Student: A phenylalanine on one of the target's helices lies among a cluster of binder side chains. The target is an Immunity protein 30 domain-containing protein from Bacillota, and the binder is a 93-residue minibinder.

The target sequence is: MIMSNFYELSEEEKQIIEDTKGKVAEITSEIFMLLNKQFDDTTELERQILATFCFGIINGIVFERDIPPLQAHSITHSLLVARFNYSEDQAEDFTQELINSTDEEYHPVMFSIIRRGIDGYRQYLNDDKAQLRVNIIEVLDIINSESD

The starting binder is: EDLLALYKDLLRWYLSLIRIMFNSDDNEDWREALKEFIKAIKDDDGNDEDLIEAMERFIEEVGDVNYSSDIDRRAIKKLIKFLESFAEYLRRQ

Predicted complex (target, then binder):
């Protein structure tokens, strides 16, 4: 069986995946609240950066919960469609780009943002909202500075 | 889409995540094993026997490491189970 074939998931495993989708959505909402921004207040570049940061959060959650990579791919795709307004095809393409970017040589900047998202998950778990906010703002400031 | 290429990408992704998340800092043998295995996956252009050999070497190298974190040890055991299943799948192709 390859990578926990999704045809073979137990009902408990399916529930964990759905709970994880809900948790990721909750943390995503927290991020917008910490920035004091609504989705419509963000630029397309900011949305890509925040989605990349949230992919880092997903990496943290799936590692903690032992979720296999194929289901982690599905969780990522679901977030992009549900919370970041990607079409199904756009979400598929960007999920692959995010996975590729876990290789630092492929995309050092996105890799760095993914690493920051992993730290963000730990900050969230520790209820360190001040540090989480600083982390997110620093990521946005670096990219905004470079796009000038 | 080529299902094998997808699973290689997913495996490389998971190995990278292990490098980032593992807390067993007092032993570098597993880090070197991961680095070598990631390189083998990235360099692989189609010989399943070479990939199987790389997986078997990796399993042997990380199986003897003393992990100070129970989370890390659990993750490695699950990875080994996956690699054994993946190697068997490749042999039957």
């Amino acid at each position: 069986m390859i990578m926990s074939n999704f045809y073979e998931l137990s009902e408990e495993e399916k529930q964990i995946i759905e709970d994880t989708k809900g948790k990721v959505a909750e943390i995503t909402s927290e991020i917008f609240m910490l920035l004091n921004k609504q989705f419509d207040d963000t630029t397309e570049l900011e949305r890509q950066i925040l989605a990349t940061f949230c992919f880092g959060i997903i990496n943290g959650i799936v590692f903690e919960r032992d979720i296999p990579p194929l289901q982690a791919h599905s969780i990522t795709h679901s977030l992009l469609v549900a919370r970041f307004n990607y079409s199904e095809d756009q979400a598929e393409d960007f999920t692959q780009e995010l996975i590729n970017s876990t290789d630092e040589e492929y995309h050092p900047v996105m890799f760095s943002i993914i690493r920051r998202g992993i730290d963000g998950y730990r900050q969230y778990l520790n209820d360190d909202k001040a540090q989480l906010r600083v982390n997110i703002i620093e990521v946005l400031d670096i990219i905004n500075s470079e796009s000038d | 889409e080529d299902l094998l290429a997808l699973y290689k990408d997913l495996l490389r992704w998971y190995l990278s995540l292990i490098r980032i998340m593992f807390n067993s800092d007092d032993n570098e043998d597993w880090r070197e094993a991961l680095k070598e295995f990631i390189k083998a996956i990235k360099d692989d252009d189609g010989n399943d026997e070479d990939l199987i050999e790389a997986m078997e070497r990796f399993i042997e190298e990380v199986g003897d490491v003393n992990y100070s974190s129970d989370i890390d040890r659990r993750a490695i055991k699950k990875l080994i189970k996956f690699l054994e299943s993946f190697a068997e799948y490749l042999r039957r192709q």

Tutor: That residue is the target's Phe63, which the binder meets mainly through its first helix. None of these binders has been made or tested, so all structures and binding effects are predictions. Each mutant is compared with the parent sequence, meaning the best design so far.

Student: Is the mutant with Tyr7 to Glu and Asp9 to Glu, both in the first helix, a tighter or a looser binder?

Tutor: Neither; predicted affinity is about the same, so the parent sequence stays. Position 7 gives up its packing against the target's Met3, and position 9 its hydrogen bond to the target's Gln96. New contacts, including binder Leu11 against Met3, may compensate.

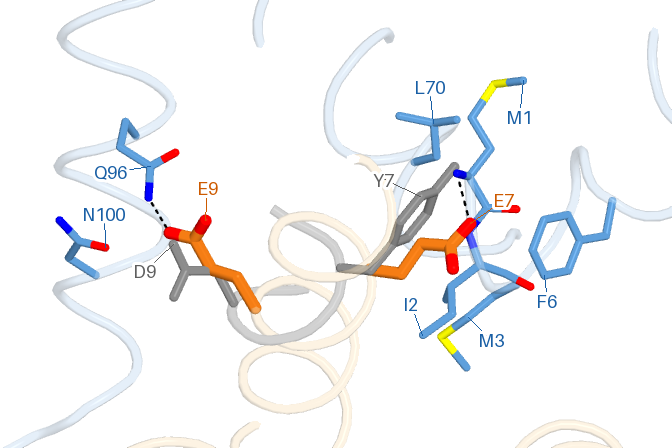
Tyr7 to Glu and Asp9 to Glu, with old side chains gray, new ones orange, and target residues including Met3, Phe6 and Gln96 blue. Dashes in these pictures mark polar contacts in a single prediction; the text counts only contacts that most of the models share.

Student: Would Tyr7 to Leu with Met21 to Ile, in the same helix, tighten or loosen the grip?

Tutor: Tighten it, by prediction, and both are carried forward. Leu7 still rests against the target's Met3 and Ile21 against its Phe63, which binder Tyr14 now also reaches. These aliphatic side chains may fit the nonpolar surface better, though neither can be credited alone.

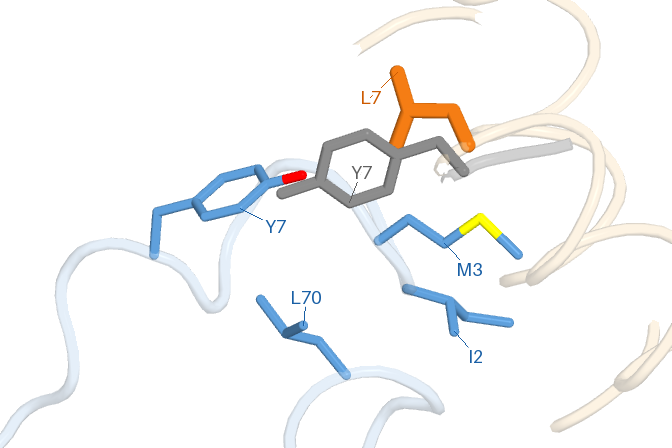
Tyr7 to Leu, shown with the target's Ile2, Met3 and Leu70.

Student: Would Ile21 to Trp make the binder better?

Tutor: Probably not; it looks far worse. Ile21 lies against the target's Phe63, whereas the mutant has no reliably modelled binding arrangement. The indole may be too bulky here.

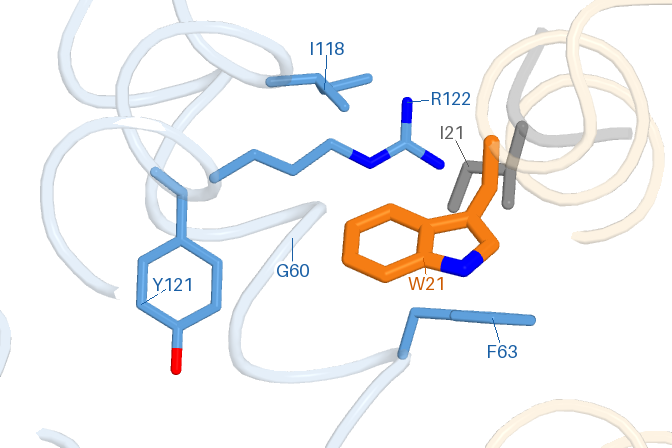
Ile21 to Trp, shown with the target's Phe63, Ile118 and Arg122.

Student: Does Arg12 to Val in the first helix, with Lys78 to Glu in the fourth, enhance binding?

Tutor: No, it sharply reduces predicted binding. In the parent sequence, Arg12 hydrogen-bonds to the target's Thr102 and Ile99 backbone, and Lys78 forms a salt bridge with its Asp66. The mutant cannot be placed with confidence. Valine's side chain cannot donate hydrogen bonds and glutamate would likely repel Asp66, so either could be responsible.

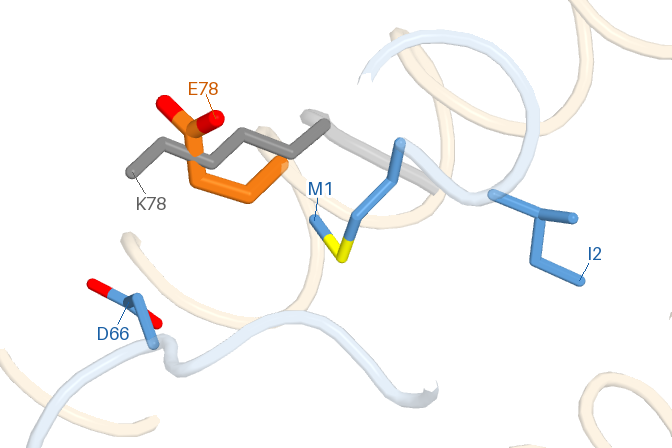
Lys78 to Glu, shown with the target's Met1, Ile2 and Asp66.

Student: Is Trp13 to Gln, midway along the first helix, an upgrade or a downgrade?

Tutor: A large predicted downgrade. Trp13 nestles among the target's Phe55, Pro69, Ala72, His73, Ile99 and Thr102, and hydrogen-bonds to its Asn59. With glutamine, no convincing complex emerges. An amide can hydrogen-bond too, but presumably cannot fill this pocket.

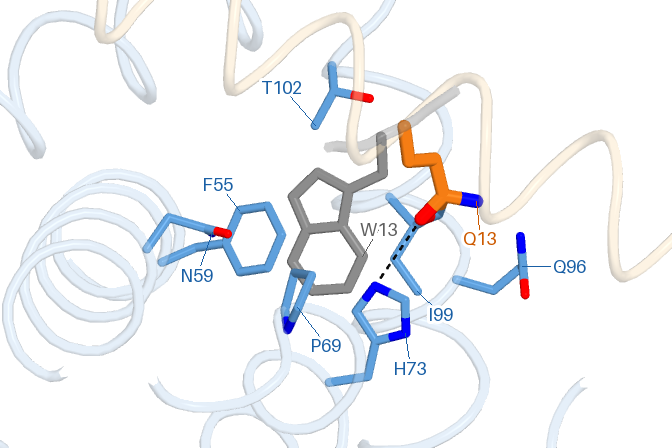
Trp13 to Gln, shown with the target's Phe55, Asn59, Pro69 and His73.

Student: Does Ser16 to Asn, a turn further along, give a tighter or a looser binder?

Tutor: Much looser, as computed. Asn16 keeps serine's contact with the target's Thr102 and even adds a hydrogen bond to it. However, binder Leu7 leaves the target's Met3, and binder Asp9 and Arg12 lose their hydrogen bonds to the target's Gln96 and Ile99. The larger side chain may nudge the helix out of place.

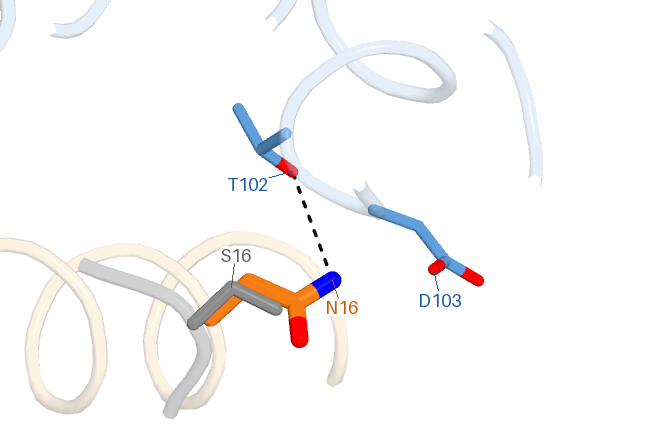
Ser16 to Asn, shown with the target's Thr102 and Asp103.

Student: Would Ile21 to Thr, with Leu79 to Trp in the fourth helix, tighten or loosen the grip?

Tutor: Loosen it greatly, the predictions say. Thr21 still meets the target's Phe63, and Trp79 reaches its Pro69, whereas Leu79 has no stable partner. Meanwhile binder Trp13 loses Pro69, and binder Ile20 loses the target's Ile118. The new indole may disturb Trp13, or polar threonine may suit Phe63 poorly.

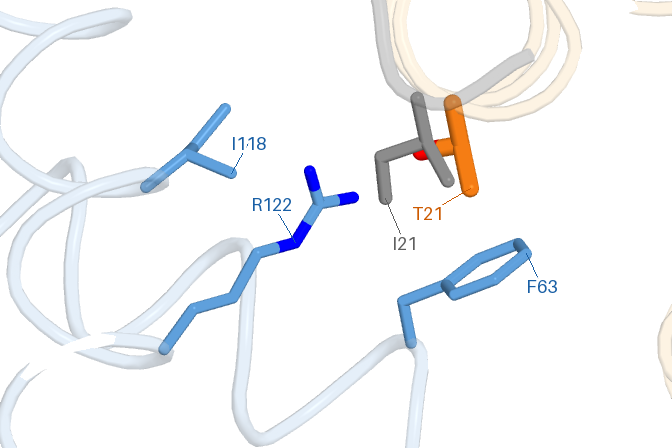
Ile21 to Thr, shown with the target's Phe63, Ile118 and Arg122.

Student: Would Leu17 to Arg with Ile18 to Leu, both in the first helix, make the binder better?

Tutor: Probably not; it looks much worse. In the parent sequence, Leu17 sits against the target's Asn59 and Phe63, while Ile18 grazes that ring. The mutant's placement is uncertain. Burying arginine's charge is a plausible cause, though the substitutions are not separated.

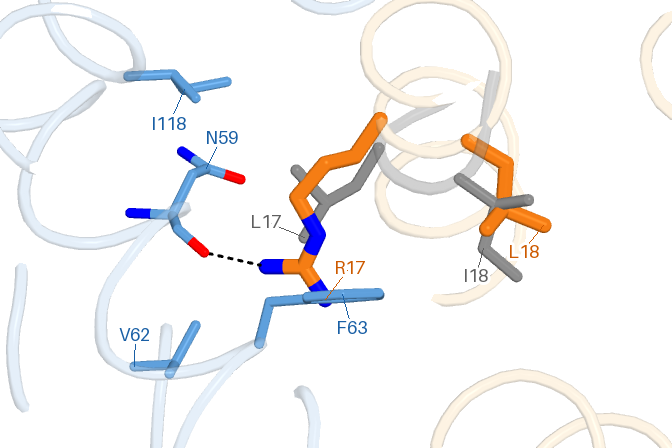
Leu17 to Arg and Ile18 to Leu, shown with the target's Asn59 and Phe63.

Student: Does Leu10 to Phe in the first helix, with Phe82 to Leu in the fourth, enhance binding?

Tutor: No, it reduces modelled binding. Position 10 keeps the target's Pro69 and Leu70 but trades its Met3 for His73, and position 82 moves from the target's Met1 to Ile2. Binder Tyr14 also loses Pro69. These exchanges offer no clear explanation.

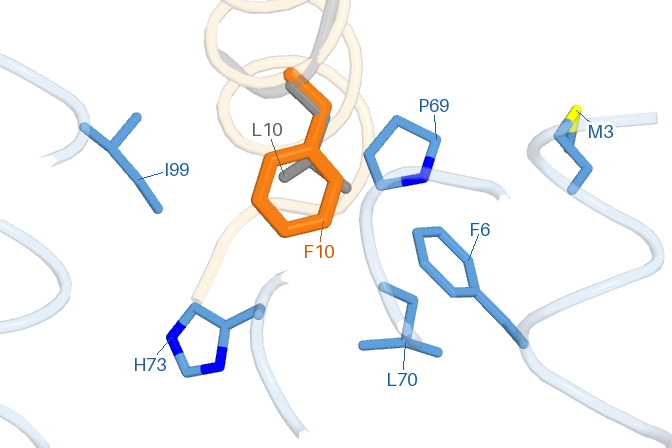
Leu10 to Phe, shown with the target's Met3, Pro69, Leu70 and His73.

Student: Is Ser16 to Leu, with Lys42 to His in the second helix, an upgrade or a downgrade?

Tutor: A steep downgrade is expected. Leu16 touches the target's Asp103 as well as Thr102, but His42 loses lysine's salt bridges to the target's Asp103 and Glu105. Binder Arg12 swaps its hydrogen bonds for a salt bridge to Asp103. Crowding at position 16 and the loss of lysine's charge could both contribute.

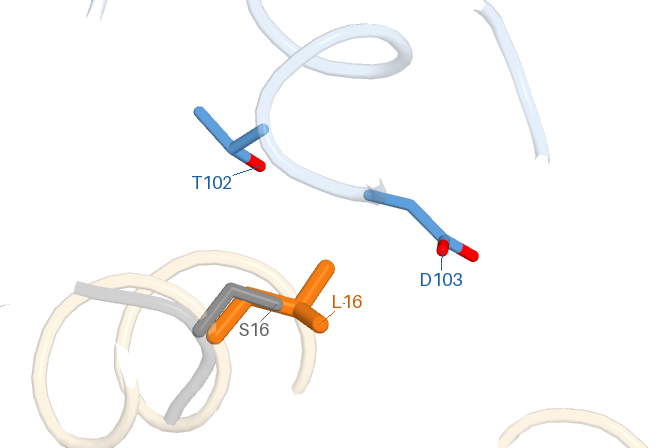
Ser16 to Leu, shown with the target's Thr102 and Asp103.

Student: Is the mutant with Trp13 to Tyr, plus Asn23 to Pro in the loop after the first helix, tighter or looser?

Tutor: Looser, by prediction. Tyr13 keeps much of the pocket and the hydrogen bond to the target's Asn59, but misses its Ala72 and His73. Pro23 loses asparagine's faint contact with the target's Arg115. Tyrosine may be only a partial stand-in for tryptophan, although proline could share the blame.

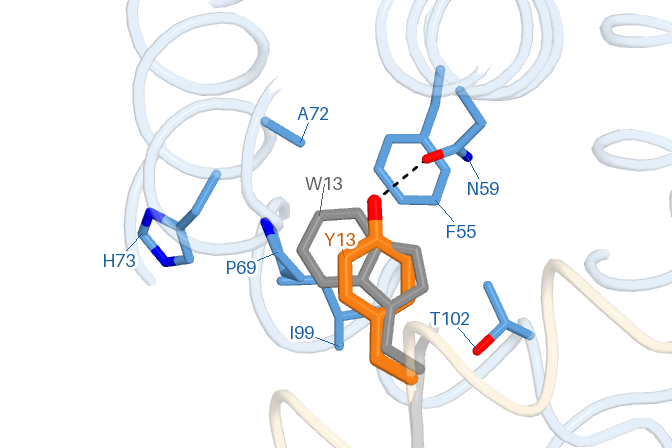
Trp13 to Tyr, shown with the target's Phe55, Asn59, Ala72 and His73.

Student: Would Ile20 to Val in the first helix, with Leu79 to Phe, tighten or loosen the grip?

Tutor: Loosen it considerably, as modelled. Val20 keeps isoleucine's partners, the target's Phe111, Arg115 and Ile118, and Phe79, like leucine, makes no lasting contact. That explains little, but binder Trp13 and Lys42 lose packing against the target's Pro69 and Asp103 respectively, suggesting a wider shift.

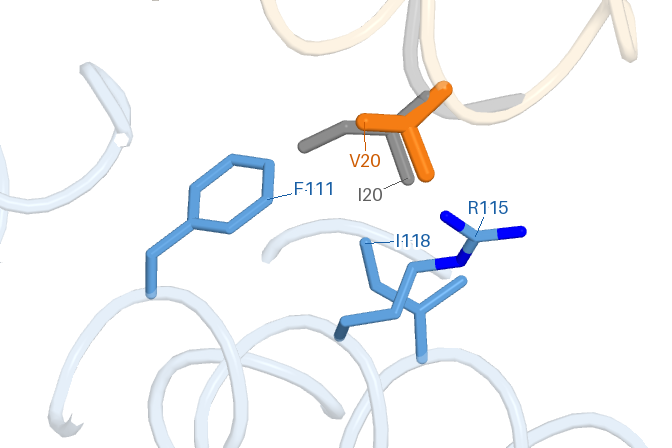
Ile20 to Val, shown with the target's Phe111, Arg115 and Ile118.

Student: Would Leu17 to Ile make the binder better?

Tutor: Probably, yes; predicted binding improves, and Ile17 joins the parent sequence. It stays against the target's Asn59 and drops leucine's contact with Phe63, so contacts alone do not explain the gain. Its different branching may fit the space better.

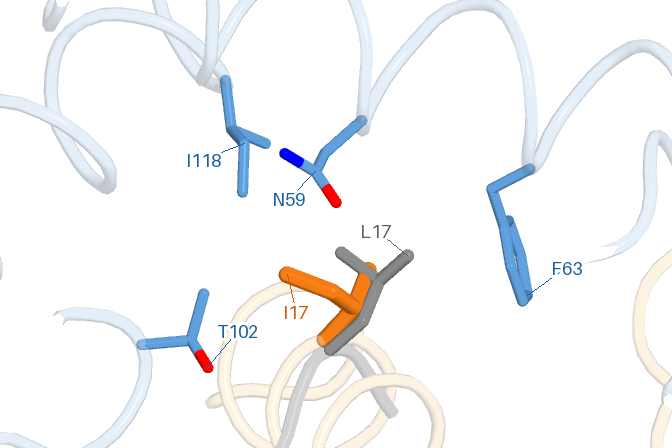
Leu17 to Ile, shown with the target's Asn59, Phe63 and Ile118.

Student: Does Leu7 to Gly enhance binding?

Tutor: No, computed binding falls sharply. Glycine has no side chain to replace leucine's against the target's Met3. Since the earlier Glu7 mutant loses that contact at no net cost, glycine's tendency to destabilize helices may also matter.

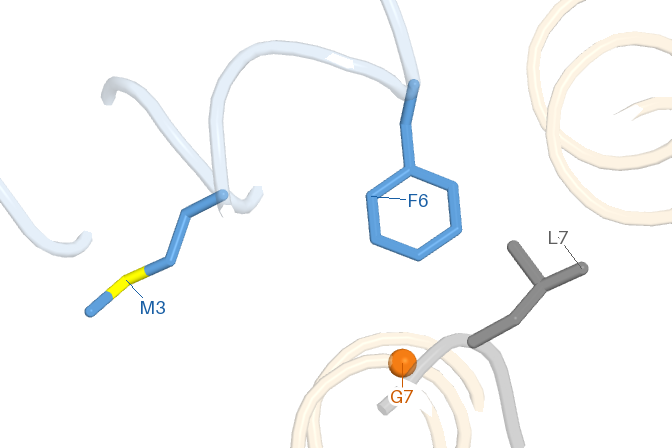
Leu7 to Gly, shown with the target's Met3 and Phe6.

Student: Is Tyr14 to Gln in the first helix, with Asn23 to Glu in the loop, an upgrade or a downgrade?

Tutor: A predicted upgrade, and both are kept. Gln14 retains the target's Pro69 but releases its Ile2 and Phe63, while binder Leu7 gains Ile2 and binder Ile17 gains the target's Ile118. Glu23, like asparagine, only brushes the target's Arg115. A slimmer residue 14 may let the helix settle, or Glu23 may attract Arg115 from a distance.

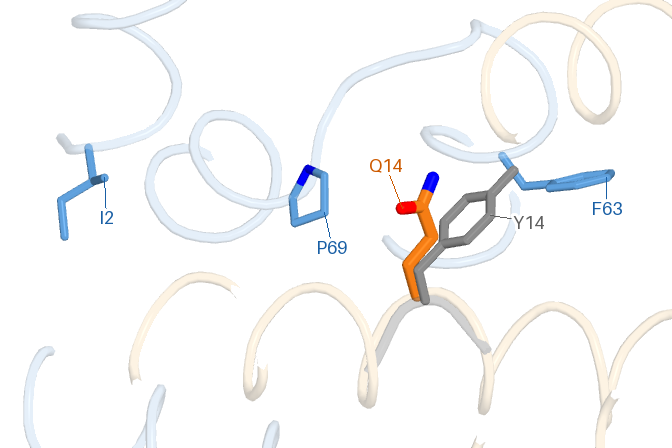
Tyr14 to Gln, shown with the target's Ile2, Phe63 and Pro69.

Student: Which design comes out best overall?

Tutor: That one, which combines Tyr7 to Leu, Tyr14 to Gln, Leu17 to Ile, Met21 to Ile and Asn23 to Glu. It is predicted to bind far better than the starting design, with a confidently modelled interface.

Its sequence is: EDLLALLKDLLRWQLSIIRIIFESDDNEDWREALKEFIKAIKDDDGNDEDLIEAMERFIEEVGDVNYSSDIDRRAIKKLIKFLESFAEYLRRQ

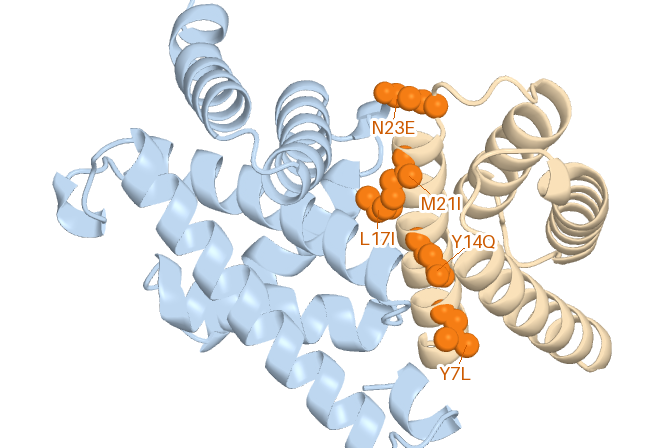
The whole final complex, with the target pale blue, the binder pale orange, and side chains that differ from the start as orange spheres.

Student: So what does this target want from a binder?

Tutor: The predictions favor a helix with tryptophan at position 13, filling the pocket by the target's Phe55 and His73 and hydrogen-bonding to its Asn59. Around it they favor medium-sized aliphatic side chains: Leu7 against the target's Ile2, Met3 and Phe6, Ile17 and Ile20 against its Ile118, and Ile21 against its Phe63.

The favored designs also keep Arg12 for hydrogen bonding to the target's Ile99 and Thr102, and Lys42 and Lys78 opposite its acidic residues, although these three are only ever changed alongside other positions. Gln14 and Glu23 are favored as a pair.

The predictions argue against shrinking residue 13, enlarging Ser16, or placing glycine at 7 or tryptophan at 21. Less directly, they also discourage arginine at 17 and aromatic rings at 79.